What makes a better minibinder for an HxlR-type protein

The target is an HTH hxlR-type domain-containing protein from Actinomycetes.

Target sequence: MTRTSSATSAWDGDPHGEVDHPVPDCPVEVTLRALRGRWTTLVVRELFEGERAFGDLAAALPTLSDKVLADRLAQLVASGVVVRVREPGWPSRVRYSLTARGHALRGVLDAMWAWGAATAT

Starting binder: MSERSMKFFVEIAGLAEKADLRALEEVMKVFERNAGNPDPEKVKNEVLRKLEEEGLDEMAEAMERMEDDPEEALDIVFENVEFQLRRRRQ

Folding the sequences together gives this model.
Amino acid sequence: MTRTSSATSAWDGDPHGEVDHPVPDCPVEVTLRALRGRWTTLVVRELFEGERAFGDLAAALPTLSDKVLADRLAQLVASGVVVRVREPGWPSRVRYSLTARGHALRGVLDAMWAWGAATAT
Amino acid sequence: MSERSMKFFVEIAGLAEKADLRALEEVMKVFERNAGNPDPEKVKNEVLRKLEEEGLDEMAEAMERMEDDPEEALDIVFENVEFQLRRRRQ
Repeated sequence: MTRTSSATSAWDGDPHGEVDHPVPDCPVEVTLRALRGRWTTLVVRELFEGERAFGDLAAALPTLSDKVLADRLAQLVASGVVVRVREPGWPSRVRYSLTARGHALRGVLDAMWAWGAATAT
Repeated sequence: MSERSMKFFVEIAGLAEKADLRALEEVMKVFERNAGNPDPEKVKNEVLRKLEEEGLDEMAEAMERMEDDPEEALDIVFENVEFQLRRRRQ
């Protein structure tokens, strides 16, 4: 390898620094888009313990309006983080749960917390 | 879940949050008397009539736009009505 020392502007996942603008499929941009908006990380956090009905999430986040909660859930479903599960028949009980991709966000959120806590001092 | 269904979900959540409690109770009676009904289009039409009757015109108009998937429309409306009744009755 003839690249310069470890001081180059690169990530482990892009060791040659080929990402030089915010392209839509950059893994960092994908992550930022999935977690976009206030409340989104808190909704994800509520689902780590298991599936929840809409009302369970609303009760857990009582100052969040129902419309914004629904919008964040829709965003998380669209990004493949959350799945909306319904039983056959109608009206079906509907529940929200994390996909495998959604569960993987625990490490991401833990790292975000750790970084924020360290730099807030 | 389609983009249309997700937009409908957000719209219904906001409308149900604002809706009059007594109107929501009347809508729930339609769902209750239709429990187990295998015909979602018939149930959707009954719910639409009740929504209009109770003055929930915006919810009725939104539900009419969900003509492709009556089961999904019913599930979303039921979820939000049931939640509002549970929260406000307590």

Every structure and every shift in binding described here is computed, not measured.

1. What happens with F9Y in the binder's helix 1, plus I76L and E79Q in helix 5? Prediction: a large loss, with no reliable placement on the target. In the starting design, Phe9 sits against the target's Phe54, Ala70, Leu73 and Tyr96, and Glu79 pairs with target Arg84. Burying a hydroxyl or removing that charge could each be costly.

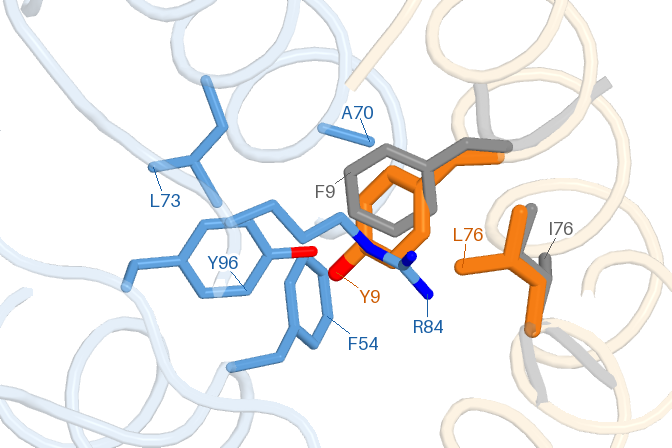
F9Y and I76L overlaid on the earlier pose near target Phe54, Arg84 and Tyr96, with old side chains gray, new ones orange and target residues blue. Each close-up shows one of several predicted models, with close polar atoms joined by dashes; the description keeps to bonds found in a majority of the models.

2. How do A35W in a loop and E79F and F83E in helix 5 fare? Prediction: computed binding goes down sharply, and no convincing complex forms. The variant removes Glu79's charge and puts a carboxylate where Phe83 covered target Phe54, Gly55 and Ala58, probably a poor match for that nonpolar patch.

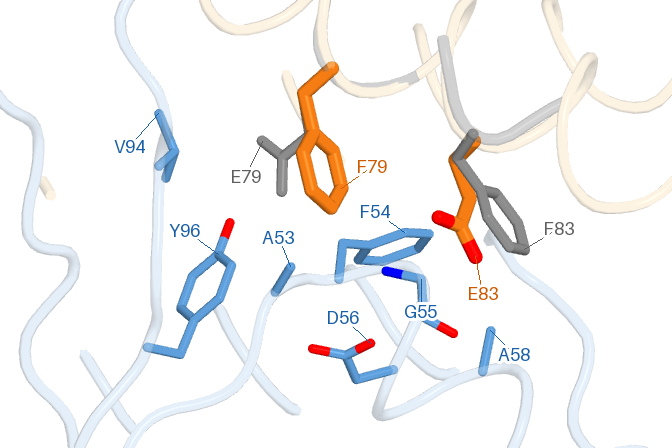
E79F and F83E overlaid on the earlier pose, with target Phe54, Ala58 and Val94.

3. What does V10S, in helix 1, do alone? Prediction: it is strongly deleterious, leaving the binding mode uncertain. Binder Val10 nestles against target Lys67, Ala70 and Asp71. Serine is smaller and polar, which suggests that this spot needs nonpolar bulk despite its charged neighbors.

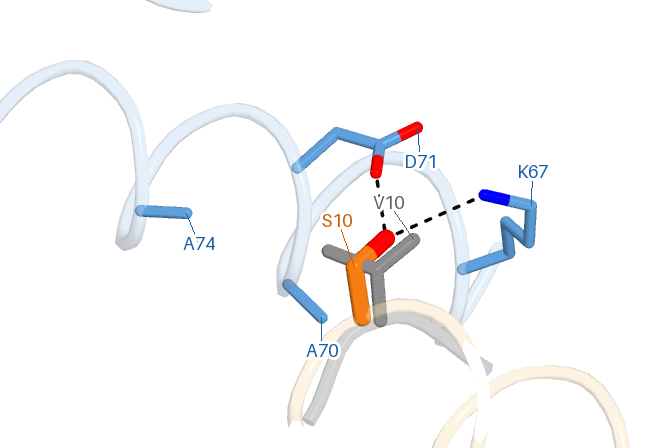
V10S beside target Lys67, Ala70 and Asp71.

4. And D75T, in helix 5? Prediction: a large gain, making this variant the incumbent. Binder Asp75 formed a salt bridge with target Arg86, whereas threonine rests against both that arginine and target Ser92. Binder Phe78 also gains contact with target Arg93. A compact, neutral side chain seems to fit here better than a charge.

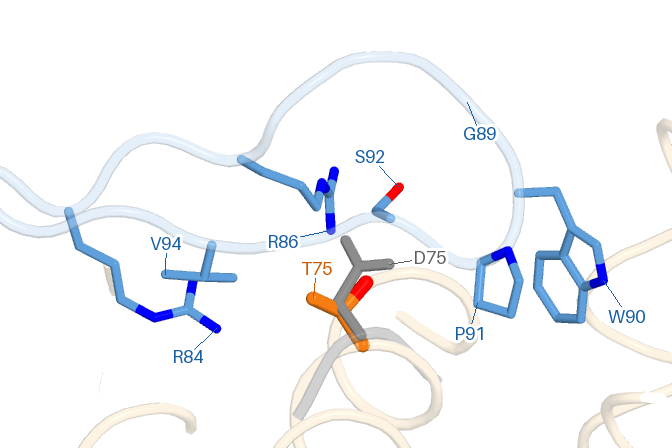
D75T with target Arg86, Ser92 and their neighbors.

5. What about A13S in helix 1 with F78M and E82K in helix 5? Prediction: modelled affinity falls steeply, and the binder finds no clear pose. The incumbent's Glu82 pairs with target Arg93, which a lysine would be expected to repel. Losing the Phe78 ring from target Pro91 and Arg93 may add to the cost.

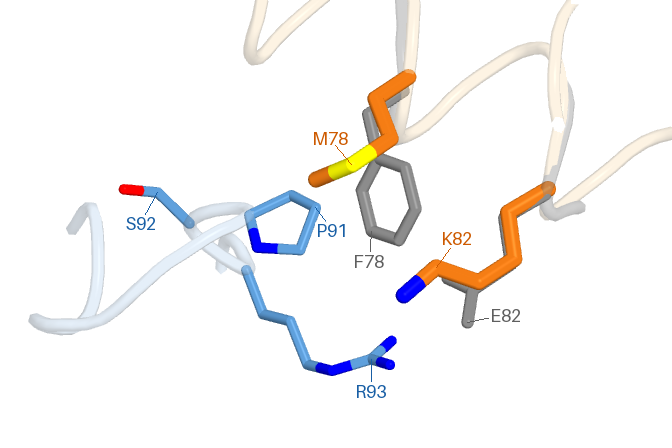
F78M and E82K overlaid on the earlier pose, near target Pro91 and Arg93.

6. Where do F31L in helix 2, G36E in a loop and R86V in helix 5 lead? Prediction: to a large loss, without a dependable structure. Binder Phe31 lies against target Trp90 and Pro91, and leucine may cover those rings less well, though the other changes could equally be responsible.

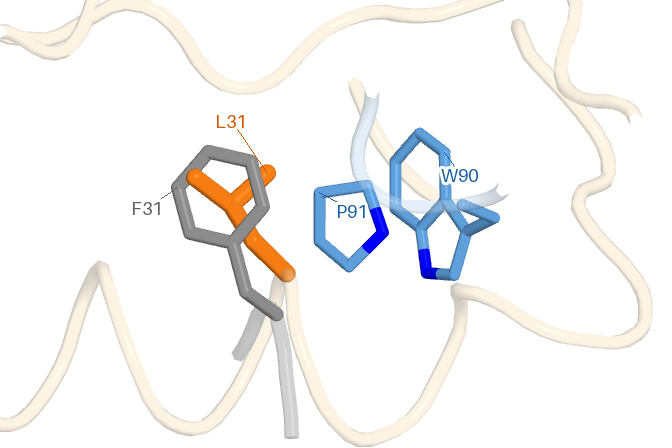
F31L overlaid on the earlier pose, beside target Trp90 and Pro91.

7. How does helix 5 take E72D, F83N and R87T? Prediction: the modelled interface improves, and all three carry forward. The shorter Asp72 keeps its salt bridges to target Arg84 and Arg86 and now also presses against the latter. Asn83 trades nonpolar packing for a hydrogen bond to target Asp66, while Thr87 gives up the salt bridge to that residue. No single change can be credited.

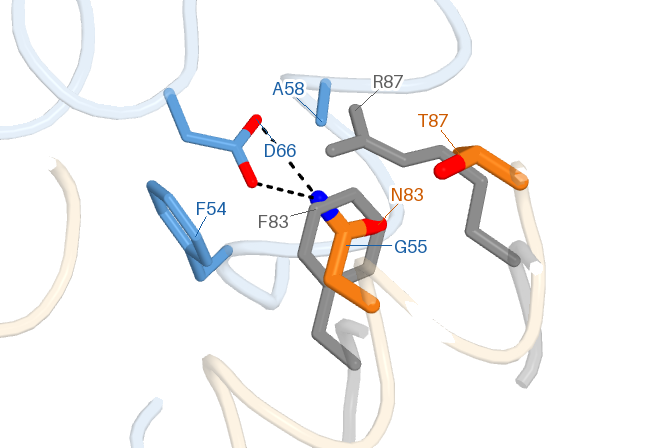
F83N and R87T with target Phe54, Ala58 and Asp66.

8. What comes of P40F, in helix 3? Prediction: computed binding goes down. Proline made no lasting contact, while phenylalanine reaches target Trp90. Elsewhere contacts shift, with binder Pro38 leaving that tryptophan and Thr75 leaving target Arg93, so the new ring may displace useful packing.

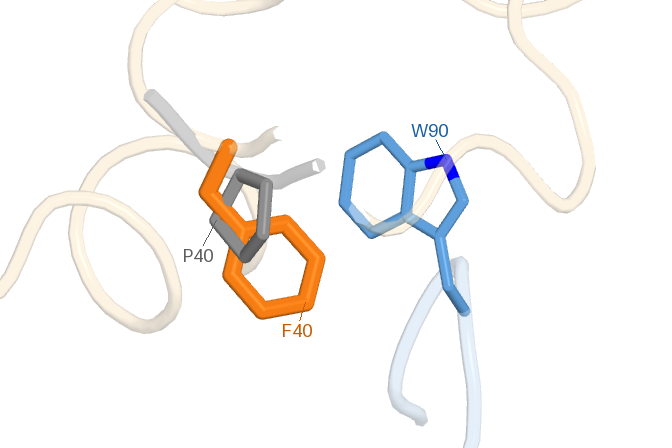
P40F beside target Trp90.

9. What if E17K in helix 1 joins G36M in the loop and T75Y in helix 5? Prediction: the set is strongly deleterious, and no trustworthy pose emerges. Binder Glu17 hydrogen-bonds to the backbone of target Asp66 and Lys67, an acceptor role that lysine's side chain cannot fill. Tyrosine may also be too large for Thr75's niche.

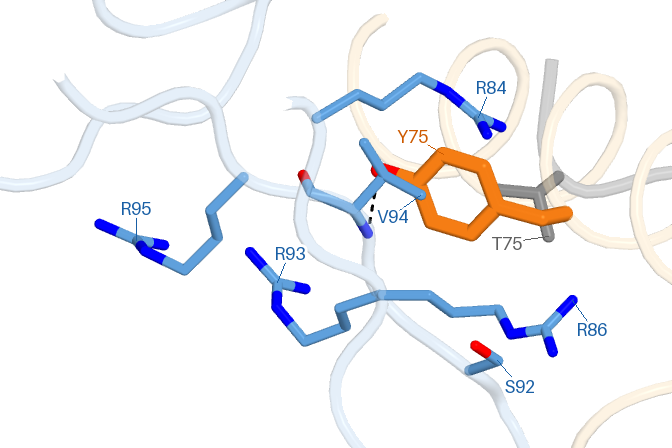
T75Y among target Arg86, Ser92 and Arg93.

10. How does R86Y in the binder's helix 5 compare? Prediction: a loss. The arginine hydrogen-bonds to the backbone of target Gly55, while tyrosine finds no stable partner. A long, flexible donor probably reaches that backbone more easily than a rigid ring.

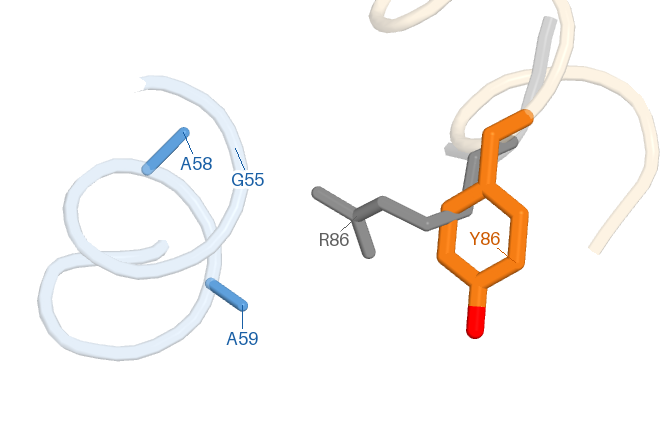
Binder R86Y near target Gly55, Ala58 and Ala59.

11. What is the effect of I76V, in helix 5? Prediction: modelled affinity falls. Both side chains only graze target Arg84, so direct contacts do not explain the result.

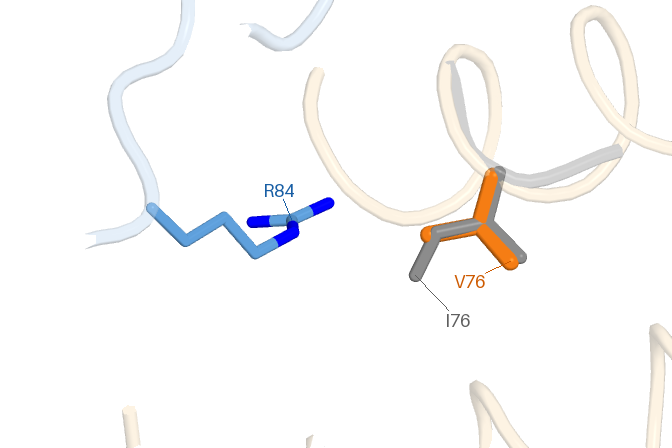
I76V next to target Arg84.

12. And F78Y, further along that helix? Prediction: the modelled interface deteriorates. The ring stays on target Pro91 but loses target Arg93, as does binder Thr75. The added hydroxyl appears to disturb the fit against this target loop.

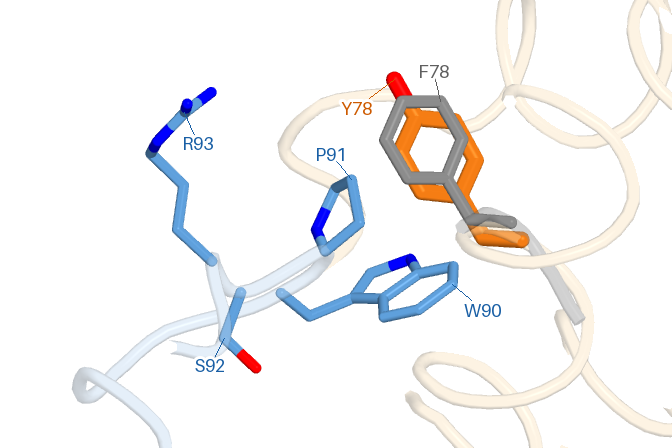
F78Y with target Trp90, Pro91 and Arg93.

13. What follows from G14E in helix 1, G36V in the loop and F78W? Prediction: a large loss. Glu14 gains contact with target Lys67, but Val36 has no steady partner, and Trp78, like tyrosine, keeps target Pro91 while losing Arg93. That fits a preference for phenylalanine, although replacing either glycine could also hurt.

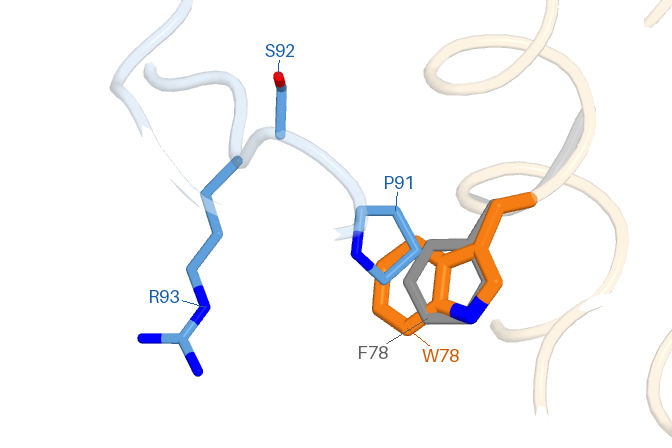
F78W with target Pro91, Ser92 and Arg93.

14. How do N80F, N83F and T87R in helix 5 work out? Prediction: computed binding goes up, and this becomes the incumbent. Phe80 leans on target Phe54, which asparagine only brushed. The other changes restore starting residues, with Phe83 covering target Phe54, Gly55, Ala58 and Asp66, and Arg87 pairing with that aspartate. Fuller burial of the nonpolar patch plausibly helps, but the contributions are not separated.

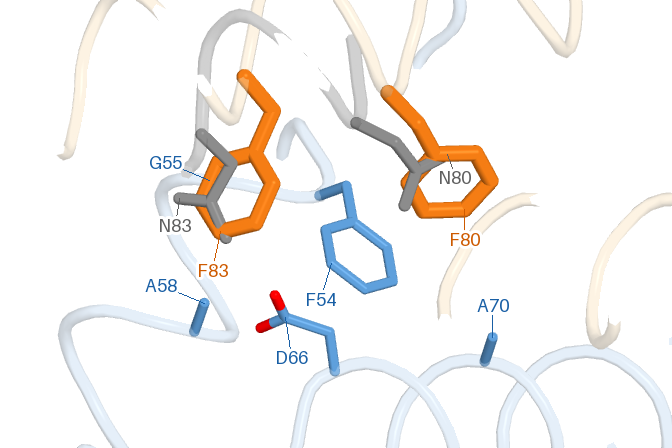
N83F and N80F around target Phe54, Gly55 and Ala58.

15. What about A13D and G14W in helix 1, with V43I in helix 3? Prediction: modelled affinity drops sharply. Asp13 meets target Ala70, Trp14 finds no regular partner, and Ile43 stays on target Trp90. Binder Val10 loses target Lys67 and Ala70, suggesting that added charge or bulk unseats helix 1.

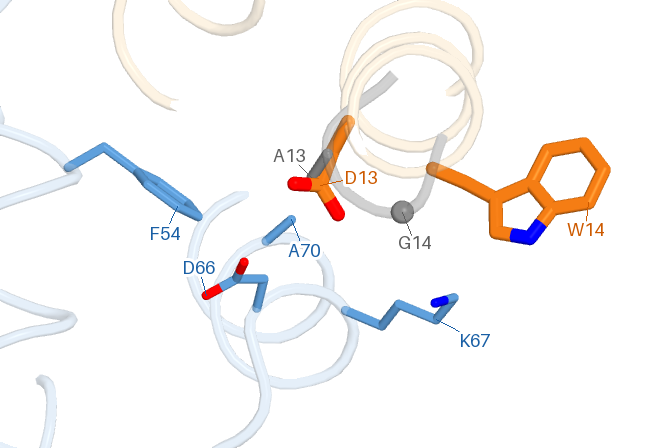
A13D and G14W near target Asp66, Lys67 and Ala70.

16. What do N34T in helix 2, P38L in the loop and F83M bring? Prediction: they are about neutral, so the incumbent stays. Thr34 swaps packing for a hydrogen bond to target Trp90, and Leu38 keeps touching that ring. Met83 retains only target Phe54, which binder Phe9 also regains. Gains and losses may cancel.

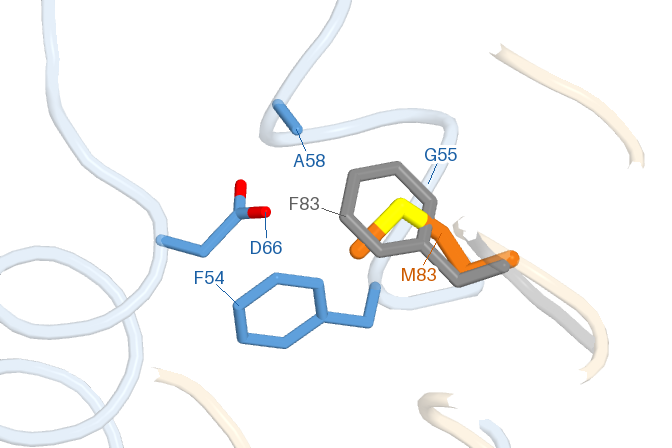
F83M with target Phe54, Gly55, Ala58 and Asp66.

17. How do F31S in helix 2 and E79L and E82Q in helix 5 perform? Prediction: they are deleterious. Ser31 replaces ring packing with hydrogen bonding to target Trp90. Leu79 touches target Phe54 and Val94 but forfeits the salt bridge to Arg84 and the hydrogen bond to Tyr96, while Gln82 loses the pairing with target Arg93. The new contacts apparently do not repay the old.

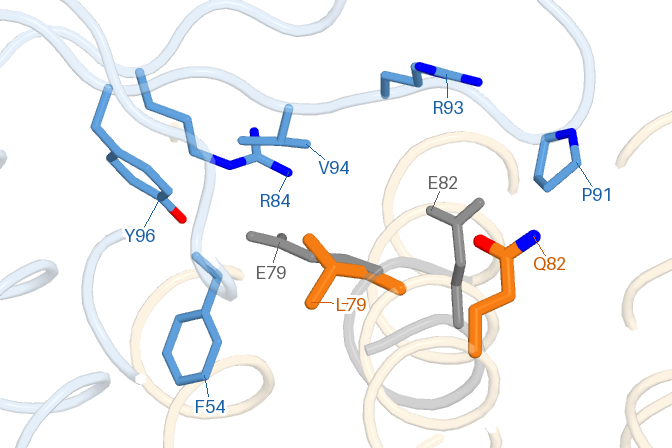
E79L and E82Q with target Phe54, Arg84, Arg93 and Tyr96.

The best design is variant 14, which differs from the start by E72D, D75T and N80F and is predicted to bind far better.

Final binder: MSERSMKFFVEIAGLAEKADLRALEEVMKVFERNAGNPDPEKVKNEVLRKLEEEGLDEMAEAMERMEDDPEDALTIVFEFVEFQLRRRRQ

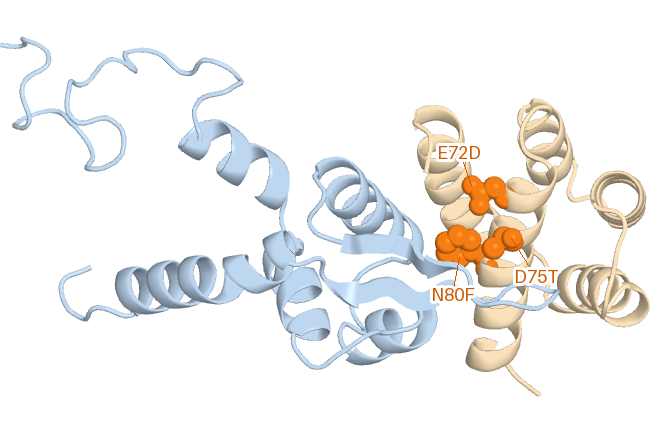
The final complex, with the target pale blue, the binder pale orange and side chains that differ from the start as orange spheres.

The predictions favor a helix 5 that combines packing with matched charges. Phenylalanines at binder positions 80 and 83 cover target Phe54, though 83 also accepts asparagine or methionine alongside other changes. Binder Asp72, Glu79 and Glu82 face the target's Arg84, Arg86 and Arg93, while binder Arg87 pairs with target Asp66. Binder Phe9 adds packing from helix 1, and Phe31 lies on target Trp90 and Pro91.

The clearest preferences come from single changes in the binder: valine over serine at 10, threonine over aspartate at 75, isoleucine over valine at 76, phenylalanine over tyrosine at 78, and arginine over tyrosine at 86. The predictions also disfavor phenylalanine at 40 and, on the weaker evidence of combined changes, removing the acids at 79 and 82 or adding charge and bulk at 13 and 14.